# Shaping a nanobody against a bacterial DUF4387 protein

One aspartate stood out at this site, the only acid on a surface it shared with an arginine, several lysines and a spread of hydrophobic side chains. That surface, mostly β-strand, belonged to our target, a bacterial DUF4387 domain-containing protein. The binder was a 119-residue nanobody, numbered sequentially here rather than by an antibody scheme.

The target sequence: MKYKLIDVASVIRSKNSGPYELTFDVIFKDFDMYNKVKAAKAIDEKAFCRLYNIPESDIIKLVYFDPAKAVKVTIVRPIPSGALGETDVYGAQQHAPLMKYEFEL

The starting nanobody: QVQLVESGGGLVQAGGSLRLSCAASGITDSIDVLGWYRQAPGKERELVAGILLDFGVLYYADSVKGRFTISRDNAKNTVYLQMNSLKPEDTAVYYCAAITILPSDKDYWGQGTQVTVSS

Modelled complex:
């Protein structure tokens, strides 16, 4: 069965977690979908690397947090927050590729 | 060093309200969740409400949704739990907690504050 992340998540957000770090939270609508996604590892380092076109070495943290039905991903930023050429100094708009993510269970 | 100090517990009649406070100091970047757990006699400690610190996203146990509200005053480093429409089933020791999601990292707990709801 193929799913769109935007259809099963109640929250998809990004934020700078430091000058060189960008953090994403995905919170699922219910535990049934969360448990299936976790068991299948439907969001993992490889999927994130393909989605954001980054090497696996740029993944700092990817963890599942059961109480909140959440997946948290922290990555290295290629352009530090506030540097010349930065257009999203708060990191709030970096979740757009994740909004388009699709996966099979 | 993370330190968590709870206050605001006590005895209240069913239908009443209490506000718990947790003075939290030493919160580091490794802490992912700041929130409240409770433990009733003979039961395991259970999550009541929490804040995902990176985004300020709130979550609640189903048993307390619509009755409890978690909030944080960043200027005072204080986390609050407003408990309304209290039921005898809410009777427990309430613990402020600073939780790391990674299993190898340390979680931090306060001393607990007793909440007793009489019928």
């Amino acid at each position: 069965m193929k799913y769109k992340l935007i259809d099963v998540a109640s929250v998809i957000r990004s934020k700078n977690s430091g000058p060189y770090e960008l953090t994403f939270d995905v919170i699922f609508k219910d535990f049934d979908m969360y448990n299936k996604v976790k068991a299948a590892k439907a969001i993992d380092e490889k999927a994130f690397c393909r989605l954001y076109n980054i090497p696996e070495s740029d993944i700092i943290k990817l963890v599942y947090f059961d109480p909140a039905k959440a997946v948290k991903v922290t990555i290295v930023r290629p352009i530090p927050s506030g540097a010349l050429g930065e257009t999203d100094v708060y990191g709030a708009q970096q979740h757009a590729p994740l909004m388009k993510y699709e996966f099979e269970l | 060093q993370v330190q968590l100090v709870e206050s605001g517990g006590g005895l209240v009649q069913a239908g009443g309200s209490l506000r718990l406070s947790c003075a939290a100091s030493g919160i580091t970047d490794s802490i992912d969740v700041l929130g409240w757990y409770r433990q009733a006699p003979g039961k395991e400690r259970e999550l009541v409400a929490g804040i995902l610190l990176d985004f300020g996203v709130l979550y609640y146990a189903d048993s307390v949704k619509g009755r409890f509200t978690i909030s944080r005053d960043n200027a005072k480093n204080t986390v609050y739990l407003q408990m309304n429409s209290l039921k005898p089933e809410d009777t427990a020791v309430y613990y402020c907690a600073a939780i790391t999601i990674l299993p190898s990292d340390k979680d931090y707990w306060g001393q607990g504050t007793q909440v007793t709801v009489s019928s």

Every structure was modelled, and every effect on binding was scored by computer rather than measured. Each variant was built on the best design so far, the current lead, and compared with it. We began with a nanobody that the model could not place reliably on the target.

## 1. F55Y

With F55Y, in CDR2, computed binding went up. The nanobody now had a credible pose, in which its Y55 lay against target V11, R13, D25 and I27 and hydrogen-bonded to D25. Tyrosine offers a ring for greasy surfaces and a hydroxyl for an acid, which may have helped settle the pose at this stage, though there were no earlier contacts to compare. This became the current lead.

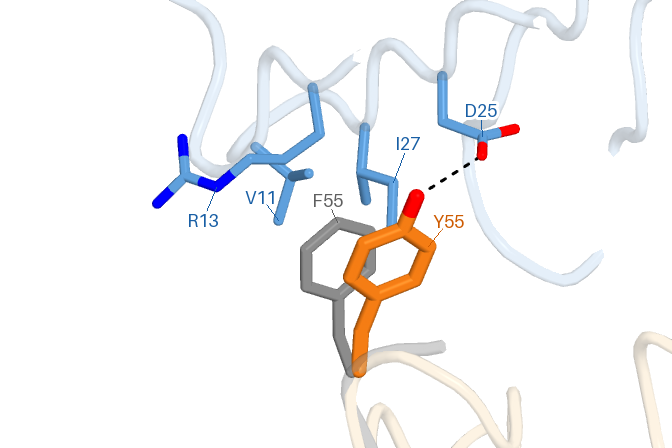
F55Y with the old binder laid onto the new pose, showing the old side chain in gray, the new one in orange and target V11, R13, D25 and I27 in blue. Dashes in these pictures mark polar contacts in a single prediction; a bond that most other predictions lack is treated as absent in the text.

## 2. V33A

The CDR1 swap V33A was favored by the calculation. The valine had rested against target F65, whereas the alanine made no lasting contact, and the nanobody's I99 met that ring instead. Trimming the side chain perhaps let CDR3 settle closer. A33 was carried forward.

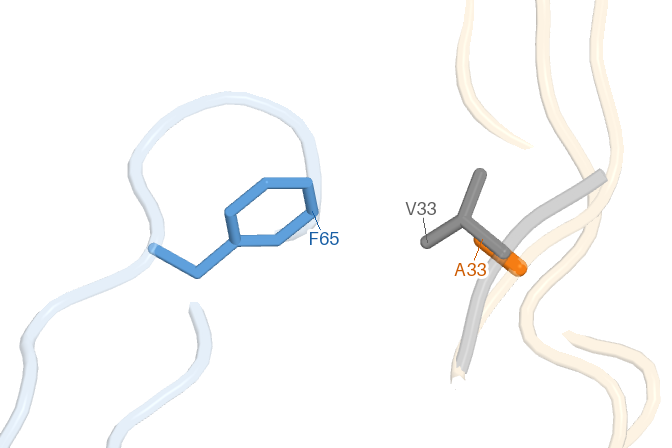
V33A beside target F65.

## 3. V57I

Next came V57I in CDR2, and computed binding held about level. The valine had only grazed target I27, and the longer isoleucine pressed against it properly, but the nanobody's I99 lost its contact with target F65. Gain and loss may have cancelled. The current lead kept its valine.

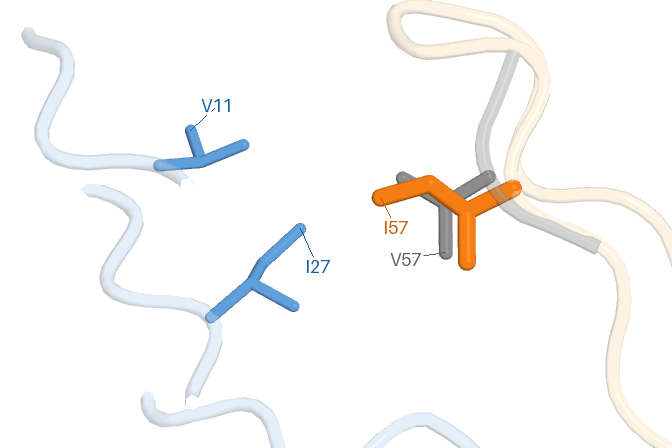
V57I with target V11 and I27.

## 4. Y55R

Y55R sent computed binding sharply down. The tyrosine had covered target V11, R13, D25 and I27, and with arginine the model found no dependable pose. Arginine might seem a natural partner for D25, but it would also put a positive charge near target R13 and take a ring away from two hydrophobic residues. Either could have been costly, and the swap was dropped.

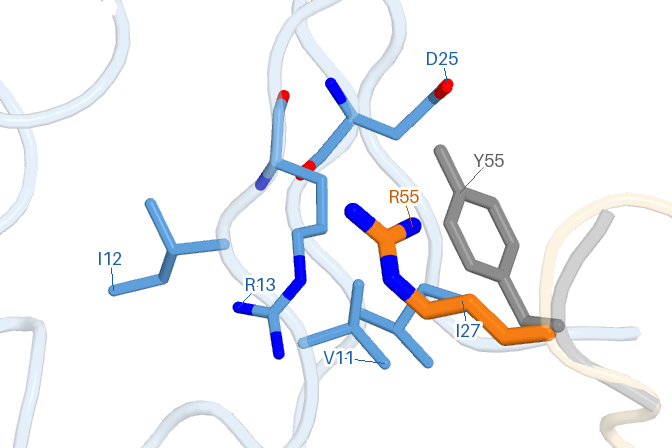
Y55R laid onto the earlier design's pose, with target V11, I12, R13, D25 and I27.

## 5. I99Y + I101M

The CDR3 pair I99Y + I101M was far inferior by the score. In the current lead, I99 touched target F65, while I101 sat against target V63, F65 and K72. The variant could no longer be placed with confidence. A bulky ring and a flexible chain may have fitted this patch poorly compared with compact, branched side chains, but we could not divide the blame. Both isoleucines stayed.

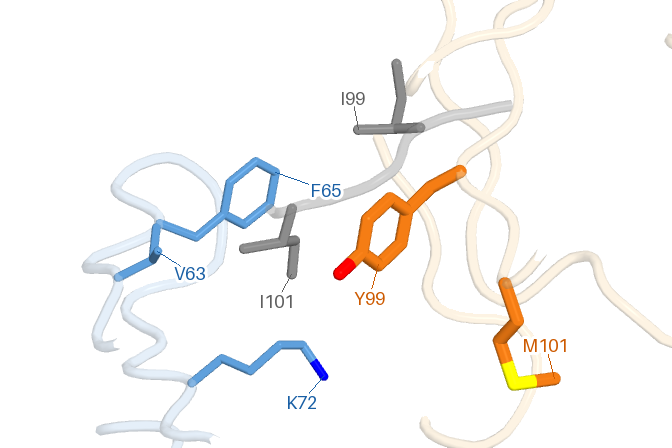
I99Y + I101M laid onto the earlier design's pose, with target V63, F65 and K72.

## 6. P103Y

P103Y, further along CDR3, was expected to help a great deal. Proline and tyrosine both leaned on target K61, and the nanobody's D32 gained a contact with target K72. A lysine has a long hydrocarbon stem beneath its charge, and an aromatic ring could plausibly cover more of it than proline did. Removing proline may also have relaxed the loop. Y103 joined the current lead.

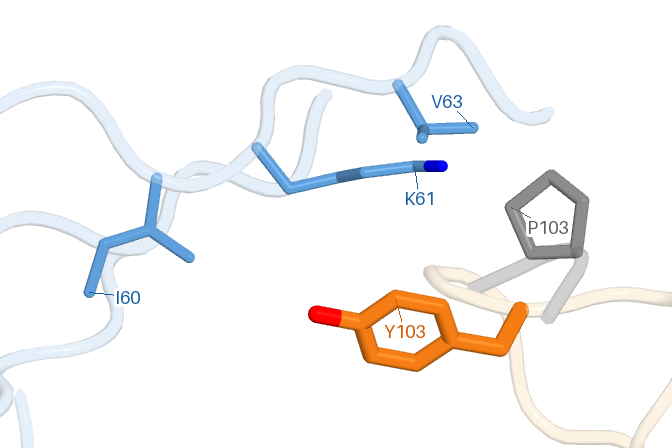
P103Y with target I60, K61 and V63.

## 7. Y103S

At the same position, Y103S was strongly disfavored by the calculation. The tyrosine's contact with target K61 vanished, and serine found no steady partner. Serine also carries a hydroxyl and also frees the backbone from proline, so the ring's broad surface was the likelier source of the earlier gain. We kept the tyrosine.

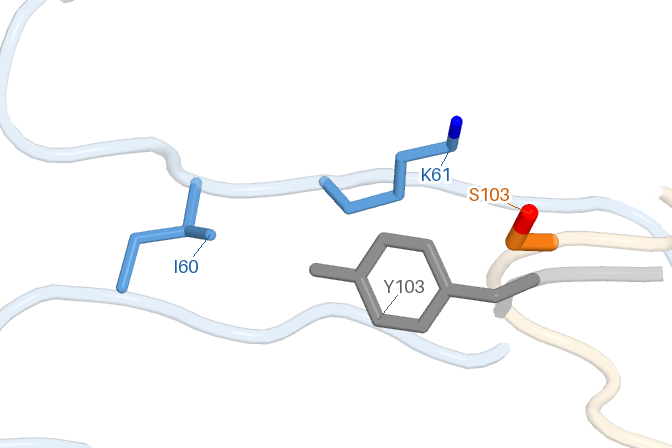
Y103S with target I60 and K61.

## 8. T100H + S104P

Computed binding rose with T100H + S104P, both in CDR3. Neither position had a lasting hold on the target, before or after, so the contacts did not explain the gain. Proline restricts the backbone and might have steadied the loop, but neither swap was tested alone. Both entered the current lead.

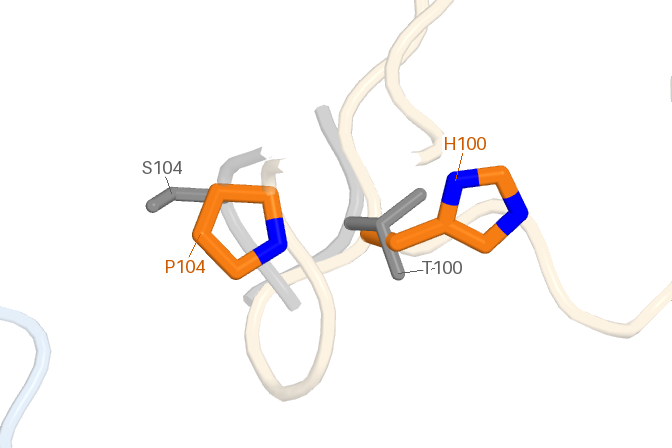
T100H + S104P, with no target residue close enough to be drawn.

## 9. D29S + Y55F + I101V

D29S + Y55F + I101V, one swap in each CDR, was expected to hurt. Position 29 only brushed target K15 in either form. F55 kept the tyrosine's four neighbors but lost the hydrogen bond to target D25, and the nanobody's D54 no longer sat close to that like charge. V101 still reached target V63, F65 and K72, with one carbon fewer. This variant alone could not tell us which change mattered, and it was set aside.

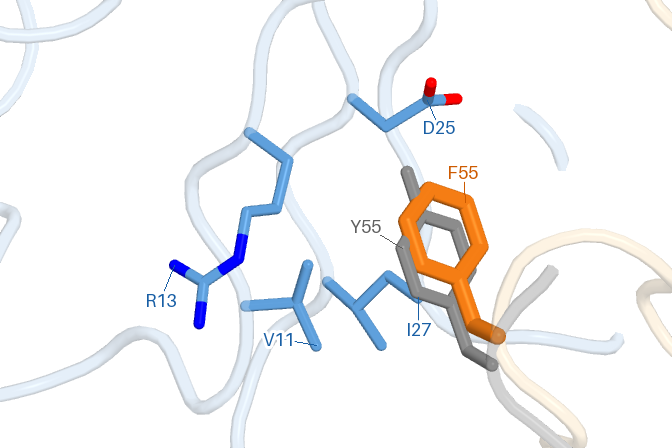
The Y55F swap of this variant, with target V11, R13, D25 and I27.

## 10. V57I + L58P + D105E

The combination V57I + L58P + D105E was superior by the score. In CDR2, I57 lightly touched target V11 and I27, where valine had skimmed only I27. Position 58 and CDR3 position 105 had no steady target contact in either design. Such small differences explained little, and V57I alone had been neutral in an earlier background, so the credit belonged to the set. All three were carried forward.

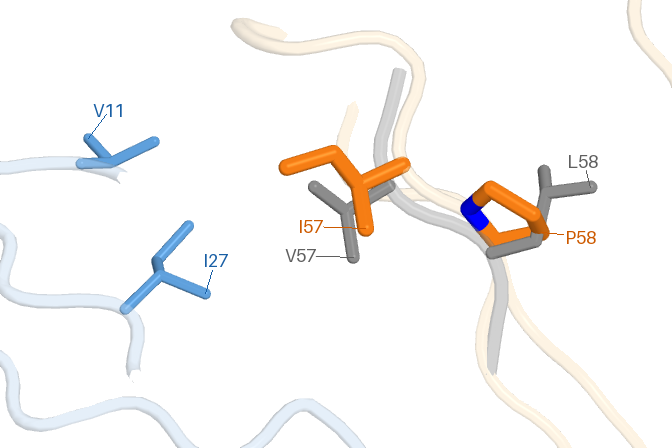
The V57I + L58P swaps of this variant, with target V11 and I27.

## 11. D29S

On its own, D29S left computed binding essentially unchanged. Serine, like aspartate, made only glancing contact with target K15, while the nanobody's L102 picked up a backbone hydrogen bond to target K61. The negative charge at this edge of the interface apparently contributed little. The current lead stayed as it was.

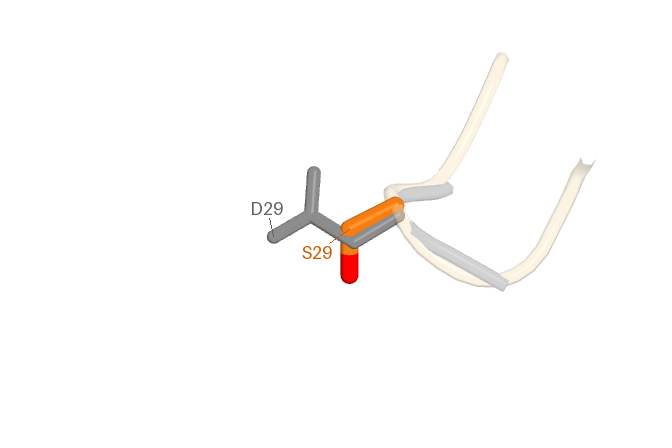
D29S, with no target residue near enough to appear.

## 12. Y55F

Y55F alone was neither favored nor disfavored by the calculation. The ring still covered target V11, R13, D25 and I27, without the hydrogen bond. Meanwhile the nanobody's D54 gained a salt bridge to target R13 and lost its close approach to target D25, which may have compensated. In this background, then, the hydroxyl was dispensable, although the current lead retained it.

With D29S also neutral, suspicion for variant 9 fell on I101V. That remained an inference, since the background had changed and I101V was never isolated.

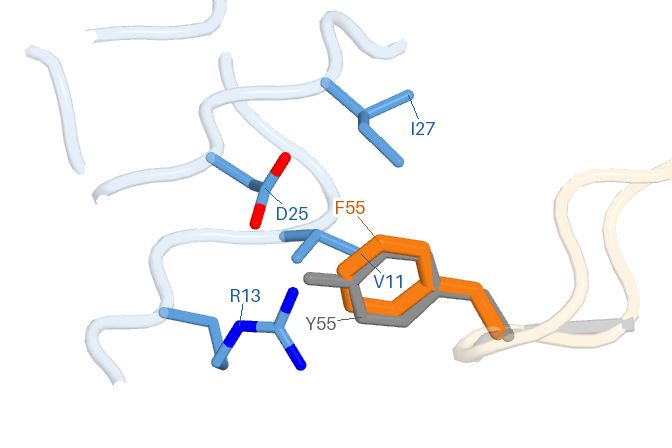
Y55F with target V11, R13, D25 and I27.

## 13. Y55W

When Y55W enlarged the ring, computed binding went down. Tryptophan met the same four target residues and made no hydrogen bond to D25. Phenylalanine had given up that bond at no apparent cost, so the size or shape of the double ring seemed the better explanation. Y55 stayed.

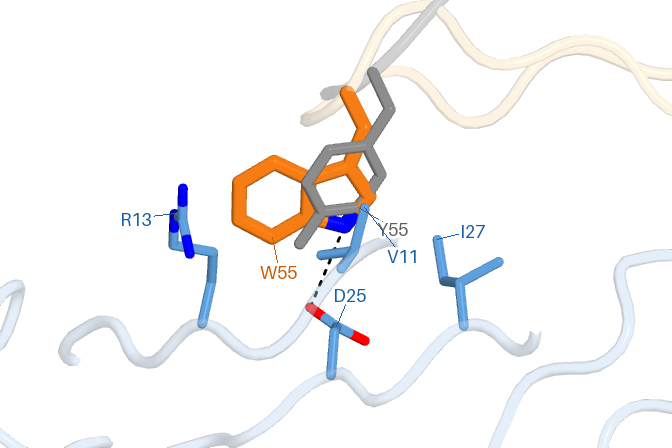
Y55W with target V11, R13, D25 and I27.

## 14. L52P + Y55F

The calculation heavily disfavored L52P + Y55F in CDR2. L52 had rested on target A68, and proline lost that contact. F55 held on to target R13 and D25 but left V11 and I27, while the nanobody's I101 came away from target V63. A new backbone hydrogen bond from L102 to target K61, and relief of the like-charge pairing at D54, did not make up for it.

Since Y55F alone had been neutral in this same lead, proline was the probable cause, perhaps by distorting CDR2. The pair was discarded.

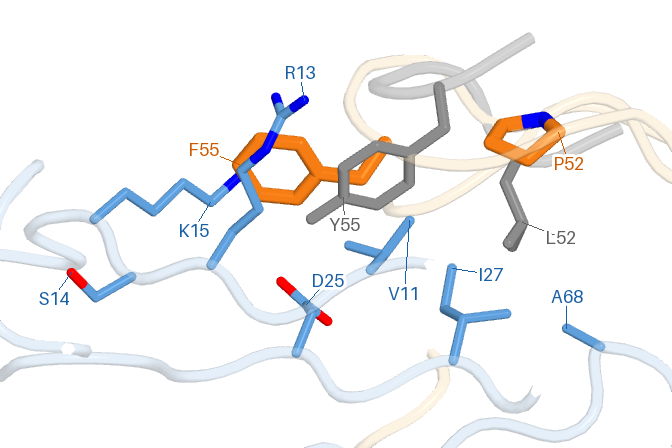
L52P + Y55F with target V11, R13, K15, D25, I27 and A68.

## 15. Y59W

Another CDR2 swap, Y59W, was inferior by the score. Both rings lay against target F65, P67 and A68, and the nanobody's I57 even gained firmer contact with target I27. The contacts gave no clear reason for the decline, though tryptophan may have fitted less comfortably against that target loop. The current lead kept Y59.

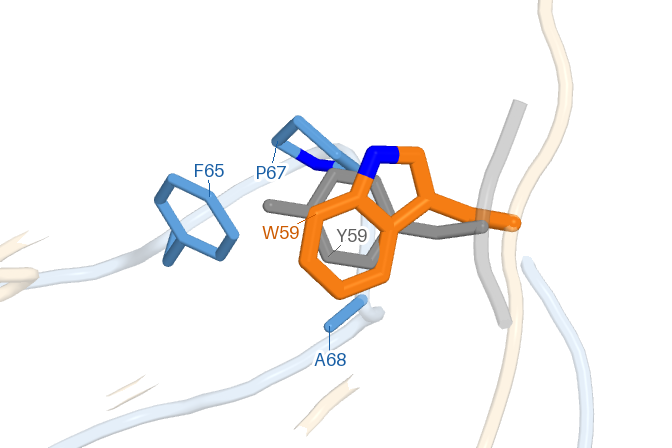
Y59W with target F65, P67 and A68.

## 16. D54Y + Y55L + Y103W

Computed binding fell with D54Y + Y55L + Y103W. The nanobody's D54 had formed a salt bridge with target K15 while sitting near target D25. Y54 gave up both and lay against target V11 and R13. L55 merely grazed V11, losing most of the tyrosine's footprint, while W103 reached target I60 as well as K61. The losses in CDR2 plausibly outweighed any gain in CDR3, but no swap could be judged separately, and none was kept.

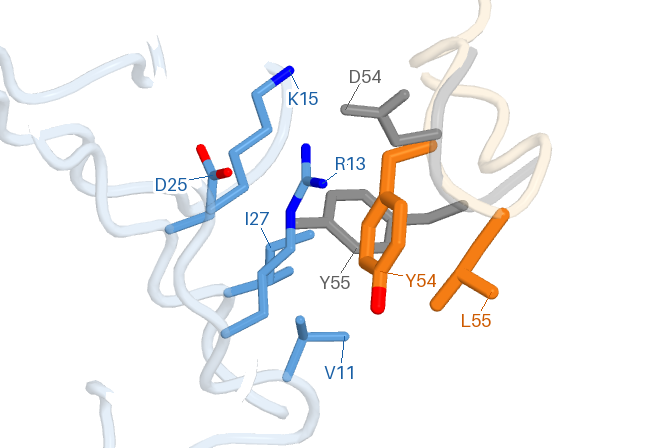
The D54Y + Y55L swaps of this variant, with target V11, R13, K15, D25 and I27.

## What this target wanted

The overall best was variant 10, carrying V33A + F55Y + V57I + L58P + T100H + P103Y + S104P + D105E. It had a confidently modelled interface, and its predicted binding was far superior to that of the start.

Its sequence: QVQLVESGGGLVQAGGSLRLSCAASGITDSIDALGWYRQAPGKERELVAGILLDYGIPYYADSVKGRFTISRDNAKNTVYLQMNSLKPEDTAVYYCAAIHILYPEKDYWGQGTQVTVSS

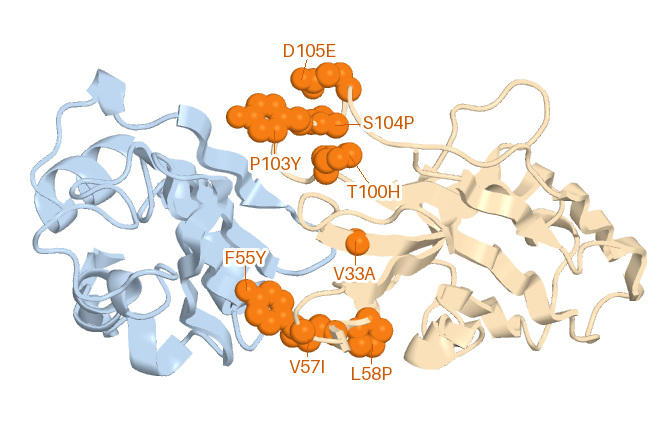
The whole final complex, with the target in pale blue, the nanobody in pale orange and the side chains that differ from the start as orange spheres.

The predictions favored aromatic rings at three nanobody positions. Position 55, over target V11, R13, D25 and I27, did best with a single ring: tyrosine, or equally phenylalanine once the interface had matured. Tyrosine was also preferred at 59, against target F65, P67 and A68, and at 103, along target K61.

Around those rings, branched hydrophobic side chains filled out the modelled interface. I101 and L102 together covered target K61, V63, F65 and K72, L52 met target A68, and framework L47 met target P67. Two nanobody acids, D32 and D54, paired with target K72 and K15 respectively. Of these supporting residues, D32, L47 and L102 were never varied. Nearby, a small alanine was favored over valine at 33.

The calculations argued against arginine at 55, tryptophan at 55 or 59, serine at 103 and probably proline at 52, and they suggested caution with the isoleucines at 99 and 101. Above all, they favored well-fitted rings and branched side chains across the target's hydrophobic residues and lysine stems, and extra bulk or extra contacts did not reliably improve predicted binding.